How does a small protein grip a surface that mixes exposed backbone, greasy side chains and charges? That is the problem posed by this site on the crossover junction endodeoxyribonuclease RuvC from unclassified Elusimicrobiota, where the edge of a β-sheet runs between a helix and polar loops. Any polar group that a binder covers gives up water and needs a partner in return.

Target sequence: MKILGIDPGLDRTGWAVLEQSGPGAAAQVLESGLIHTPKDLALEKRLSAIYDALALVIDANRPQAAAIEEVFFSKRADTQANTTHARGVILLACEKKSLSICAYNPREIKKTVSGNGGADKAQMQKIVQLILGLKEIPQPDDVADAMAAALCHLRLAPMRLAFEKARGINRHIEAKARVK

Starting minibinder, 93 residues: GRTYKQMSKIFDRLNEIMDDVLKENKLNLVMVNLRQWRNEDSDDPDGDDAYFYLISIYFVNGDGKMVKLKIRNDDDLTFDEIVEKIKETIKKL

Co-folded model of the target and the binder:
Amino acid sequence: MKILGIDPGLDRTGWAVLEQSGPGAAAQVLESGLIHTPKDLALEKRLSAIYDALALVIDANRPQAAAIEEVFFSKRADTQANTTHARGVILLACEKKSLSICAYNPREIKKTVSGNGGADKAQMQKIVQLILGLKEIPQPDDVADAMAAALCHLRLAPMRLAFEKARGINRHIEAKARVK
Amino acid sequence: GRTYKQMSKIFDRLNEIMDDVLKENKLNLVMVNLRQWRNEDSDDPDGDDAYFYLISIYFVNGDGKMVKLKIRNDDDLTFDEIVEKIKETIKKL
């Protein structure tokens, strides 16, 4: 299974493609990188650049799913707006490439990956290094954060799919009962 | 190794070091990628040759076209040599 982890940002978007050959197998990093757009470029051109870069990544690696860090509410409205713009174009790129899209909040990522929802950045990066068997701490932070989102997805996705199938069966049963 | 450290240095420092060259040629740094895979011919899984790596650097020019530069681990370049290779590639555009 190939999973694309994404840490959205208008200035910088971190991404990583992980592969896990089966449940319980060690995940490996296939490719990772950082997308950048300059602040003096018009917003629509910045969004176009993010789209085009991400499309290249998806076409080269052909992941089945994207794990995207949720936008965290911030006291700075401009920072939140910029991240939301980037997230929107990232969702569009993933949808147009037919990826399954899952979002994870930062506390959920930390708890799932480290066992500690309050883990600091250095702790998270060391744990990511150890889980993935990397010879060095992953850098920059945006890339490490994208790796963590992908690892979170690999841990949680089997449980989420089982839960959603059960909910879908219940809704189907309820829809039939209403008709009767 | 030097893989993630070089990627981070390229991304964080390239605009600072090469701003004149990038601006003069109307180039914007868009993406830096690291791909790696096992060297199946390596006798030592912990050795320096246990993995191949490829750093890809993407720019967008004034016409909106993507320009790509590749750096492989068999090149064994320092950061300064990478910068000079980027400058030379830009001049050929």

Every structure and binding outcome here comes from computation, not experiment. The binder's first strand pairs with the backbone of target Ser32, Leu34 and His36, with its first helix alongside. Each design mutates the template, meaning the best binder so far.

Does Leu34→Phe outperform the starting template? Binder Leu34, in the first strand, makes a backbone hydrogen bond with target Ser32.

Prediction: No, it underperforms. Phenylalanine keeps that bond, and binder Tyr51 gains contact with target Lys135, so the contacts leave the decline unexplained.

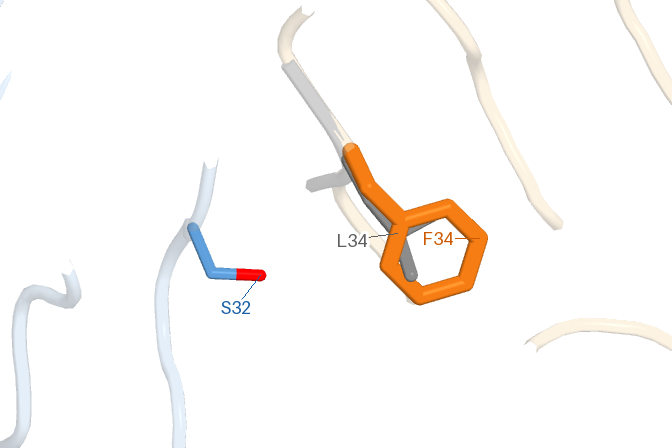
Leu34→Phe beside target Ser32, with the old side chain gray, the new one orange and the target blue. Here and below, any dashes link polar atoms that lie close in one sampled model; a bond that most other predictions lack is treated as absent in the text.

Should you prioritize Met7→Leu/Asn33→Arg/Ala50→Asp? Helix residue Met7 grazes the target around Gly33 and Pro140. Strand residue Asn33 rests against target Trp15 and hydrogen-bonds to Glu31, while loop residue Ala50 brushes target Lys135.

Prediction: No, expected binding falls. Arg33 keeps both neighbors and forms a salt bridge with Glu31, Leu7 has no lasting contact, and Asp50 stays peripheral. Binder Arg35 loses its own bridge to Glu31, and binder Thr3 and Tyr4 lose backbone hydrogen bonds to target Glu136. The arginines may compete for one carboxylate, though no mutation is tested alone.

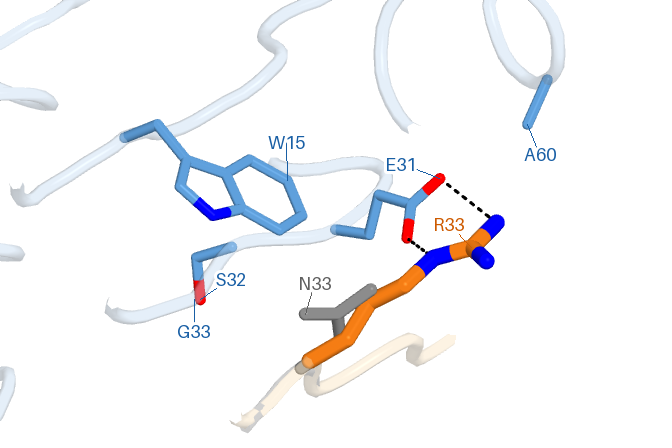
Asn33→Arg with target Trp15, Glu31 and Ala60.

Is Phe11→His an improvement or a regression? From the binder's helix, Phe11 lies against target Arg12, Leu34 and His36.

Prediction: A regression. Histidine retains only the Leu34 contact, suggesting that a smaller, more polar ring covers this patch less well.

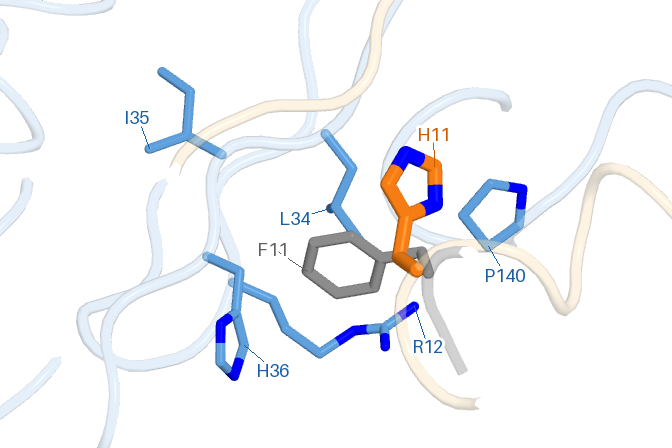
Phe11→His with target Arg12, Leu34 and His36.

Is binding worse or better with Leu22→Met/Asn28→Asp/Arg35→Lys? Helix residue Leu22 has no stable target contact. In the strand, Asn28 touches target Pro38, while Arg35 forms a salt bridge with target Glu31 and a hydrogen bond with Asn61.

Prediction: Far better in the model, and this becomes the template. Met22 still lacks a steady partner, Asp28 stays on Pro38, and Lys35 touches Glu31 without either polar link. The whole binder shifts: its Tyr4, Lys5 and Phe11 gain contacts with target Lys135, Glu136 and Gly33 respectively, while the backbone bonds to Glu136 and Tyr4's contact with target Met147 disappear. The new seating may explain the gain, but no single mutation can claim it.

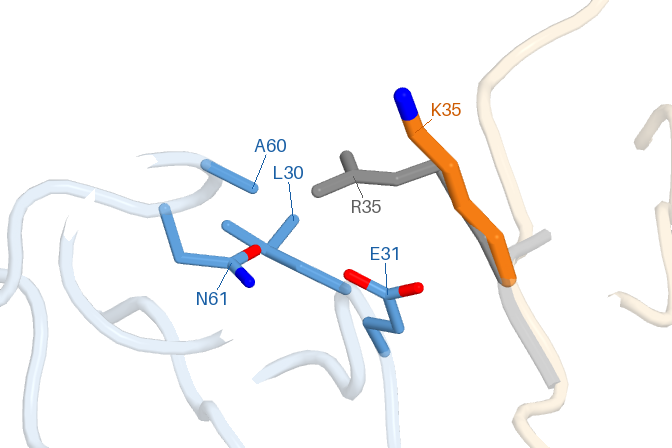
Arg35→Lys with target Glu31 and Asn61.

What is the binding consequence of Asn15→Asp? Helix residue Asn15 touches target Leu34 and hydrogen-bonds to His36.

Prediction: Computed binding is essentially unaltered, so the template stays. Asp15 keeps the hydrogen bond and adds a salt bridge to target Arg12. Binder Met18 and Met22 reach His36 as binder Asp19 lets go of it, so gains and losses may cancel.

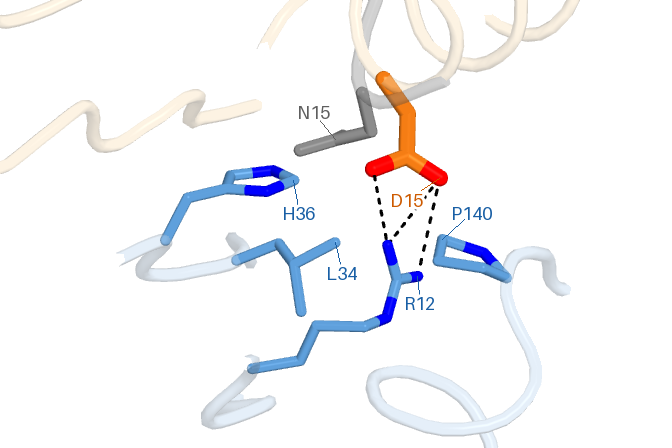
Asn15→Asp with target Arg12, Leu34 and His36.

Does Phe11→Met/Val30→Leu/Lys35→Phe outperform the template? Phe11 now sits against target Gly33, Gln139, Pro140 and Val143. Val30 pairs with the backbone of target His36, and Lys35 touches target Glu31.

Prediction: No, it underperforms badly. No reliable bound arrangement emerges, so the new contacts are unknown. Losing the helix's aromatic ring, crowding the strand or removing a positive charge beside Glu31 could each contribute.

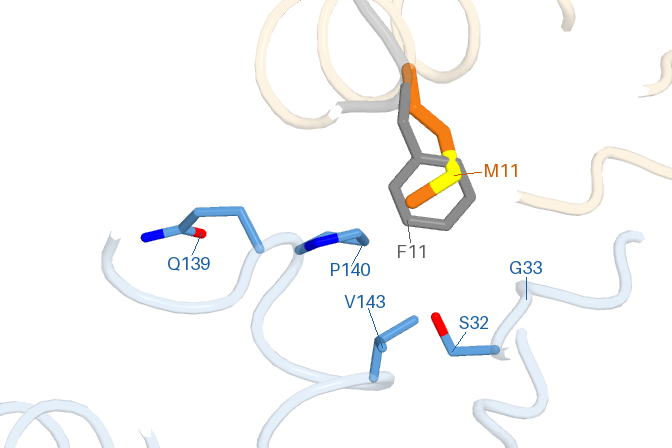
Phe11→Met, laid onto the template's pose, with target Gly33, Gln139, Pro140 and Val143.

Should you prioritize Leu29→Trp? Leu29, early in the binder's first strand, leans on target His36.

Prediction: Yes, expected binding rises, and this becomes the template. Trp29 lies against Ala49, Asp52 and Ala53 of the target's helix. Binder Met18 and Met22 settle onto His36 as Asp19 leaves it, and binder Met31 loses target Ala53. This repacking may matter as much as the ring itself.

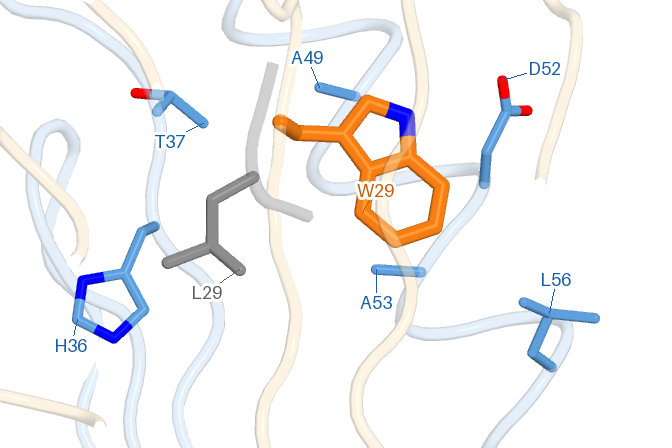
Leu29→Trp with target His36, Ala49, Asp52 and Ala53.

Is Met22→Leu/Trp29→Ser/Gln36→Arg an improvement or a regression? Met22 now covers target His36, Thr37 and Pro38, and Trp29 lies on the target's helix. Strand residue Gln36 touches target Val29 and pairs with the backbone of Leu30.

Prediction: Neither; it performs on par and is not kept. Leu22 holds the same contacts, Ser29 only skims the target, and Arg36 keeps the pairing while hydrogen-bonding to Val29's backbone. Binder Met31 regains target Ala53. Tryptophan appears dispensable in this combination, perhaps because the new contacts compensate.

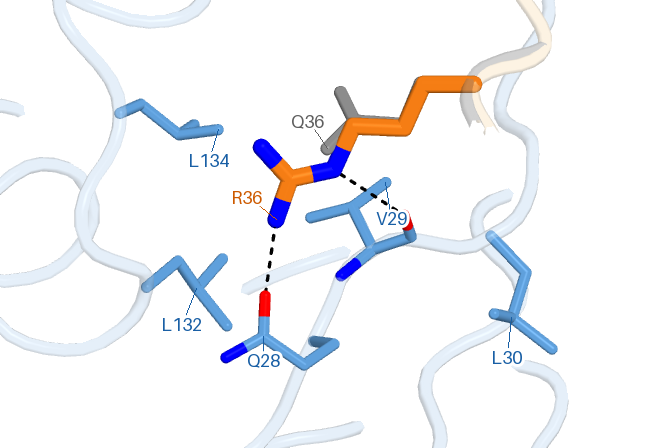
Gln36→Arg with target Gln28, Val29 and Leu30.

Is binding worse or better with Asp28→Ala/Asp46→Glu/Tyr51→Phe? Asp28 now touches target Leu41, loop residue Asp46 has a backbone hydrogen bond to target Lys135, and Tyr51, in the second strand, brushes target Gln28.

Prediction: Neither; modelled binding is about unchanged. Ala28 makes only glancing contacts, while Glu46 and Phe51 behave like their predecessors, as one might expect of conservative swaps.

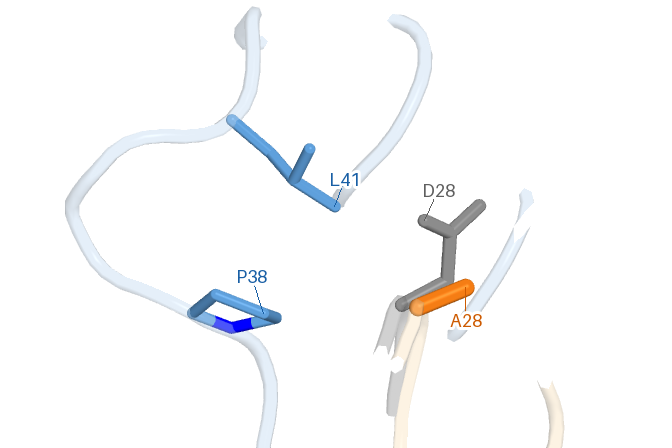
Asp28→Ala with target Pro38 and Leu41.

Does Gln36→Arg alone outperform the template? Recall that Gln36 meets target Val29 and the backbone of Leu30.

Prediction: No, they perform alike. Arg36 preserves the pairing and adds hydrogen bonds to target Gln28 and Val29's backbone. These probably do little more than replace bonds to water, which also weakens the idea that arginine compensated for the missing tryptophan earlier.

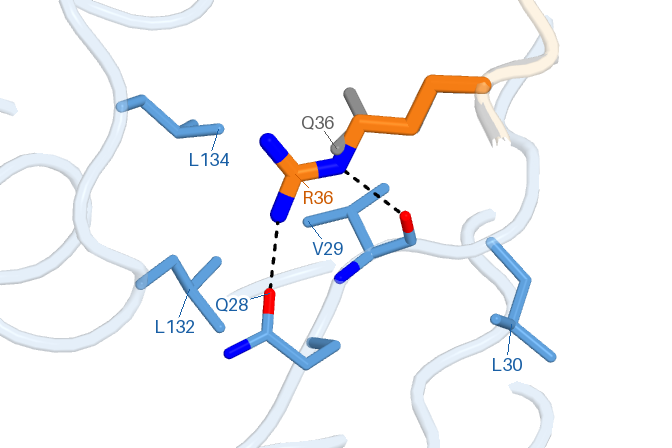
Gln36→Arg with target Gln28, Val29, Leu30, Leu132 and Leu134.

Should you prioritize Asp12→Glu? Helix residue Asp12 rests against target Gln139.

Prediction: There is no particular reason to; expected binding holds level. Glu12 offers the same charge and touches the same residue, so the extra length apparently adds nothing.

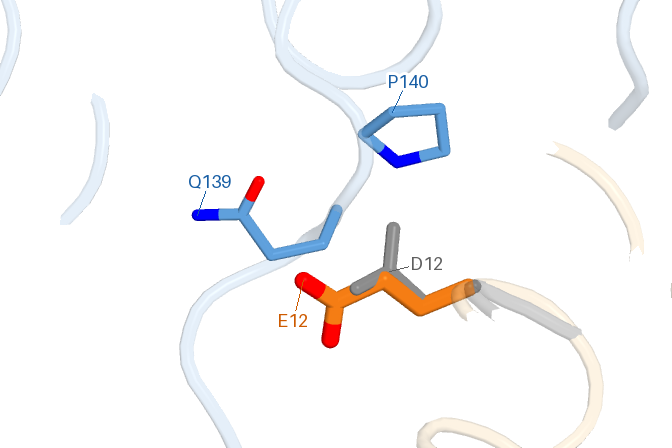
Asp12→Glu with target Gln139 and Pro140.

Is Tyr4→Pro an improvement or a regression? At the start of the binder's helix, Tyr4 spans target Leu134, Lys135 and Glu136.

Prediction: Neither; it is on par. Pro4 keeps only Lys135, binder Ser8 picks up Glu136, and binder Gln36 loses target Val29. Proline is often tolerated in a helix's first turn, which may be why this swap passes.

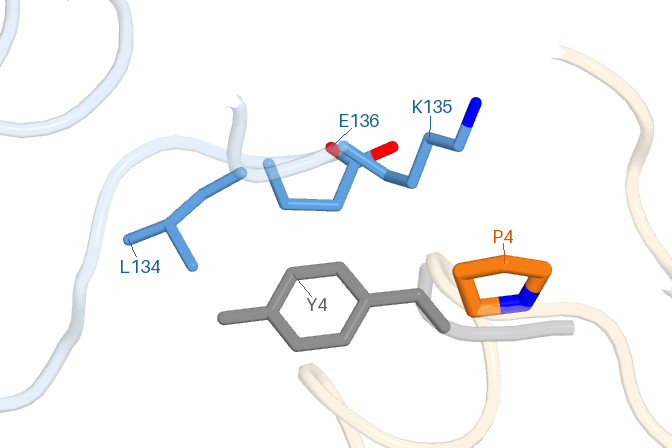
Tyr4→Pro with target Leu134, Lys135 and Glu136.

Is binding worse or better with Asp12→His/Met31→Gln/Asn73→Ser? Asp12 touches target Gln139, strand residue Met31 nestles among target Trp15, Ile35 and Val57, and loop residue Asn73 has no regular target partner.

Prediction: Neither; computed binding stays about the same. His12 adds target Pro140, and Ser73 remains unengaged. Gln31 loses Val57 but still lies against Trp15 and Ile35, hydrogen-bonding to Trp15 and the backbone of target Ala53. Those bonds may pay for placing an amide in a greasy spot.

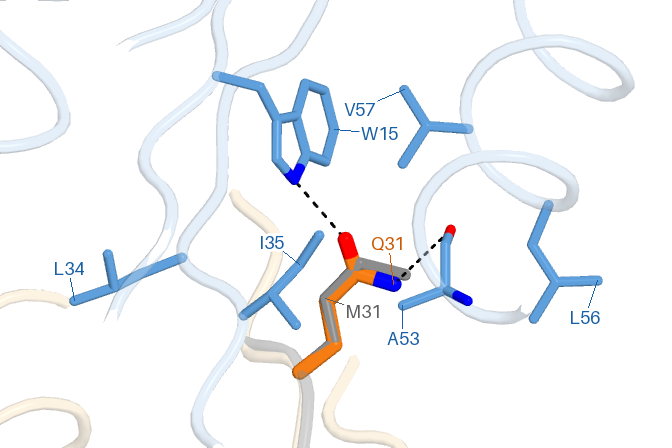
Met31→Gln with target Trp15, Ile35, Ala53 and Val57.

What is the binding consequence of Asp12→Val, which removes the charge lying against target Gln139?

Prediction: Modelled binding is unaltered. Val12 keeps the Gln139 contact, although binder Phe11 loses its own. The carboxylate seems unnecessary.

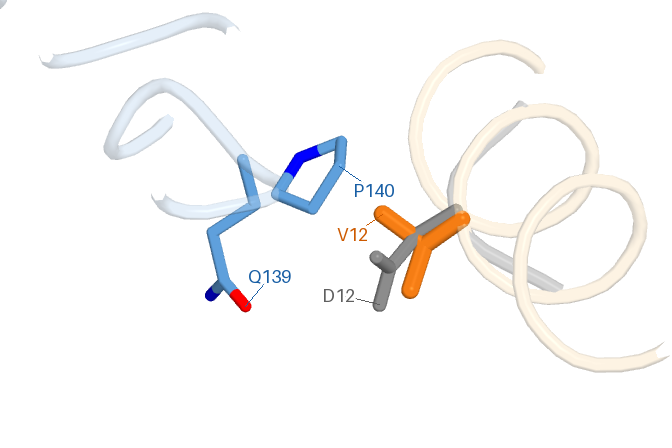
Asp12→Val with target Gln139 and Pro140.

Does Asp12→Leu/Asn33→Ile/Met66→Arg outperform the template? Asp12 meets target Gln139, Asn33 touches target Trp15 and hydrogen-bonds to Glu31, and Met66, in the third strand, rests on target Leu56.

Prediction: No, they perform alike. All three keep their neighbors, with Leu12 adding target Pro140 and Ile33 giving up the hydrogen bond. Binder Met31 regains target Ala53, while Phe11 leaves Gln139. Nonpolar contact may make up for the lost bond.

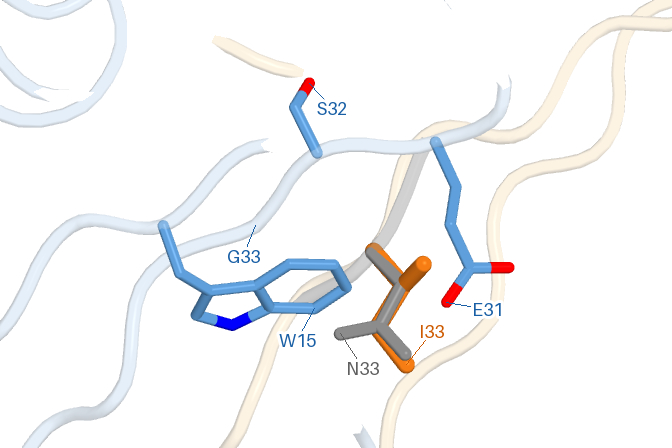
Asn33→Ile with target Trp15 and Glu31.

Should you prioritize Asp12→Asn/Leu27→Ile/Asp46→Glu? Asp12 touches target Gln139, loop residue Leu27 grazes target Pro38, and Asp46 has its backbone bond to target Lys135.

Prediction: Not particularly; expected binding is unchanged. Asn12 hydrogen-bonds to Gln139, Ile27 stays marginal, and Glu46 loses the backbone bond. Binder Val30 gains packing against target His36 as Phe11 leaves Gln139. These small trades plausibly balance.

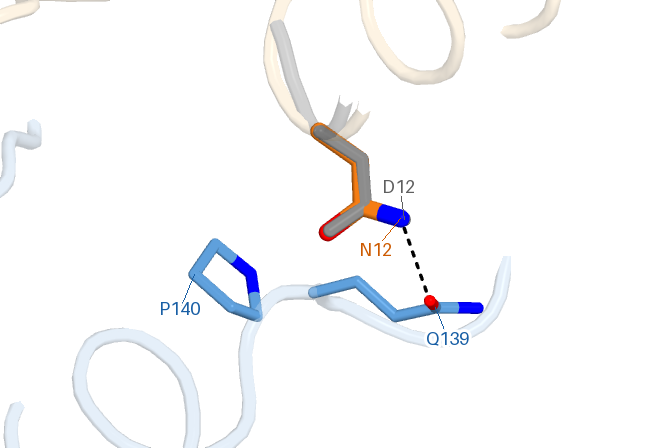
Asp12→Asn with target Gln139 and Pro140.

Is Leu27→Phe/Leu34→Glu/Asp46→Lys an improvement or a regression? Leu27 brushes target Pro38, binder Leu34 pairs with target Ser32, and Asp46 bonds to target Lys135.

Prediction: A regression. Glu34 keeps the pairing, but Phe27 and Lys46 hardly reach the target. Binder Tyr4, Phe11 and Gln36 lose target Leu134, Gly33 and Val29 respectively. A charge in the paired strand, or a lysine near Lys135, may unsettle the interface, though their effects cannot be separated.

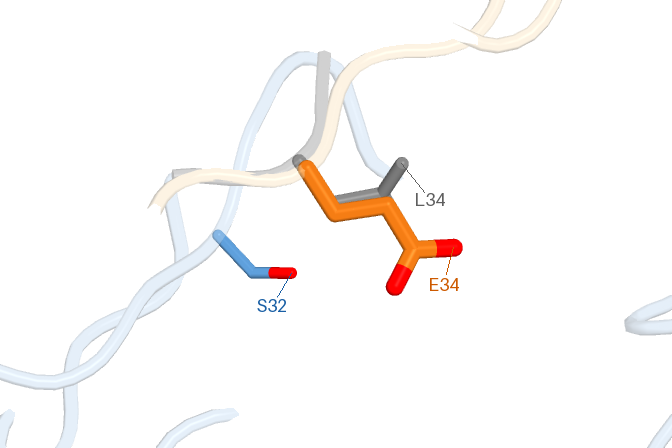
Leu34→Glu beside target Ser32.

The best design overall carries Leu22→Met/Asn28→Asp/Leu29→Trp/Arg35→Lys. It is predicted to bind far better than the start, with a confidently modelled interface.

Final sequence: GRTYKQMSKIFDRLNEIMDDVMKENKLDWVMVNLKQWRNEDSDDPDGDDAYFYLISIYFVNGDGKMVKLKIRNDDDLTFDEIVEKIKETIKKL

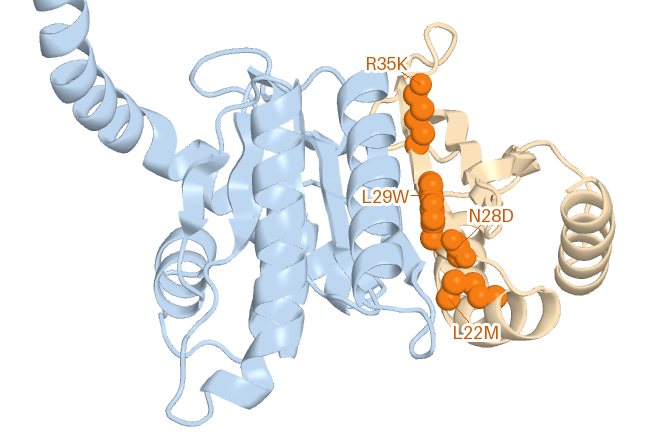
The final complex, with the target pale blue, the binder pale orange and the mutated side chains as orange spheres.

What, then, does this target want? The predictions favor a binder strand whose positions 30, 32, 34 and 36 pair with the backbone of target His36, Leu34, Ser32 and Leu30. Along that strand, they favor leucine at 34, methionine or a hydrogen-bonded glutamine at 31 against target Trp15 and Ile35, and tryptophan over leucine at 29, although serine serves in one combination. On the binder's helix, they favor phenylalanine at 11, with Asn15, Met18 and a nonpolar residue at 22 gathered around target His36. Met22, Asp28 and Lys35 bring the largest predicted gain as a group.

Binder position 12 accepts varied side chains, and added polar bonds at 15 or 36 bring no computed benefit. The predictions argue against histidine at 11 and phenylalanine at 34. With less certainty, because these mutations come in groups, they also discourage methionine at 11, leucine at 30, arginine at 33 beside Arg35, glutamate at 34, phenylalanine at 35 and lysine at 46.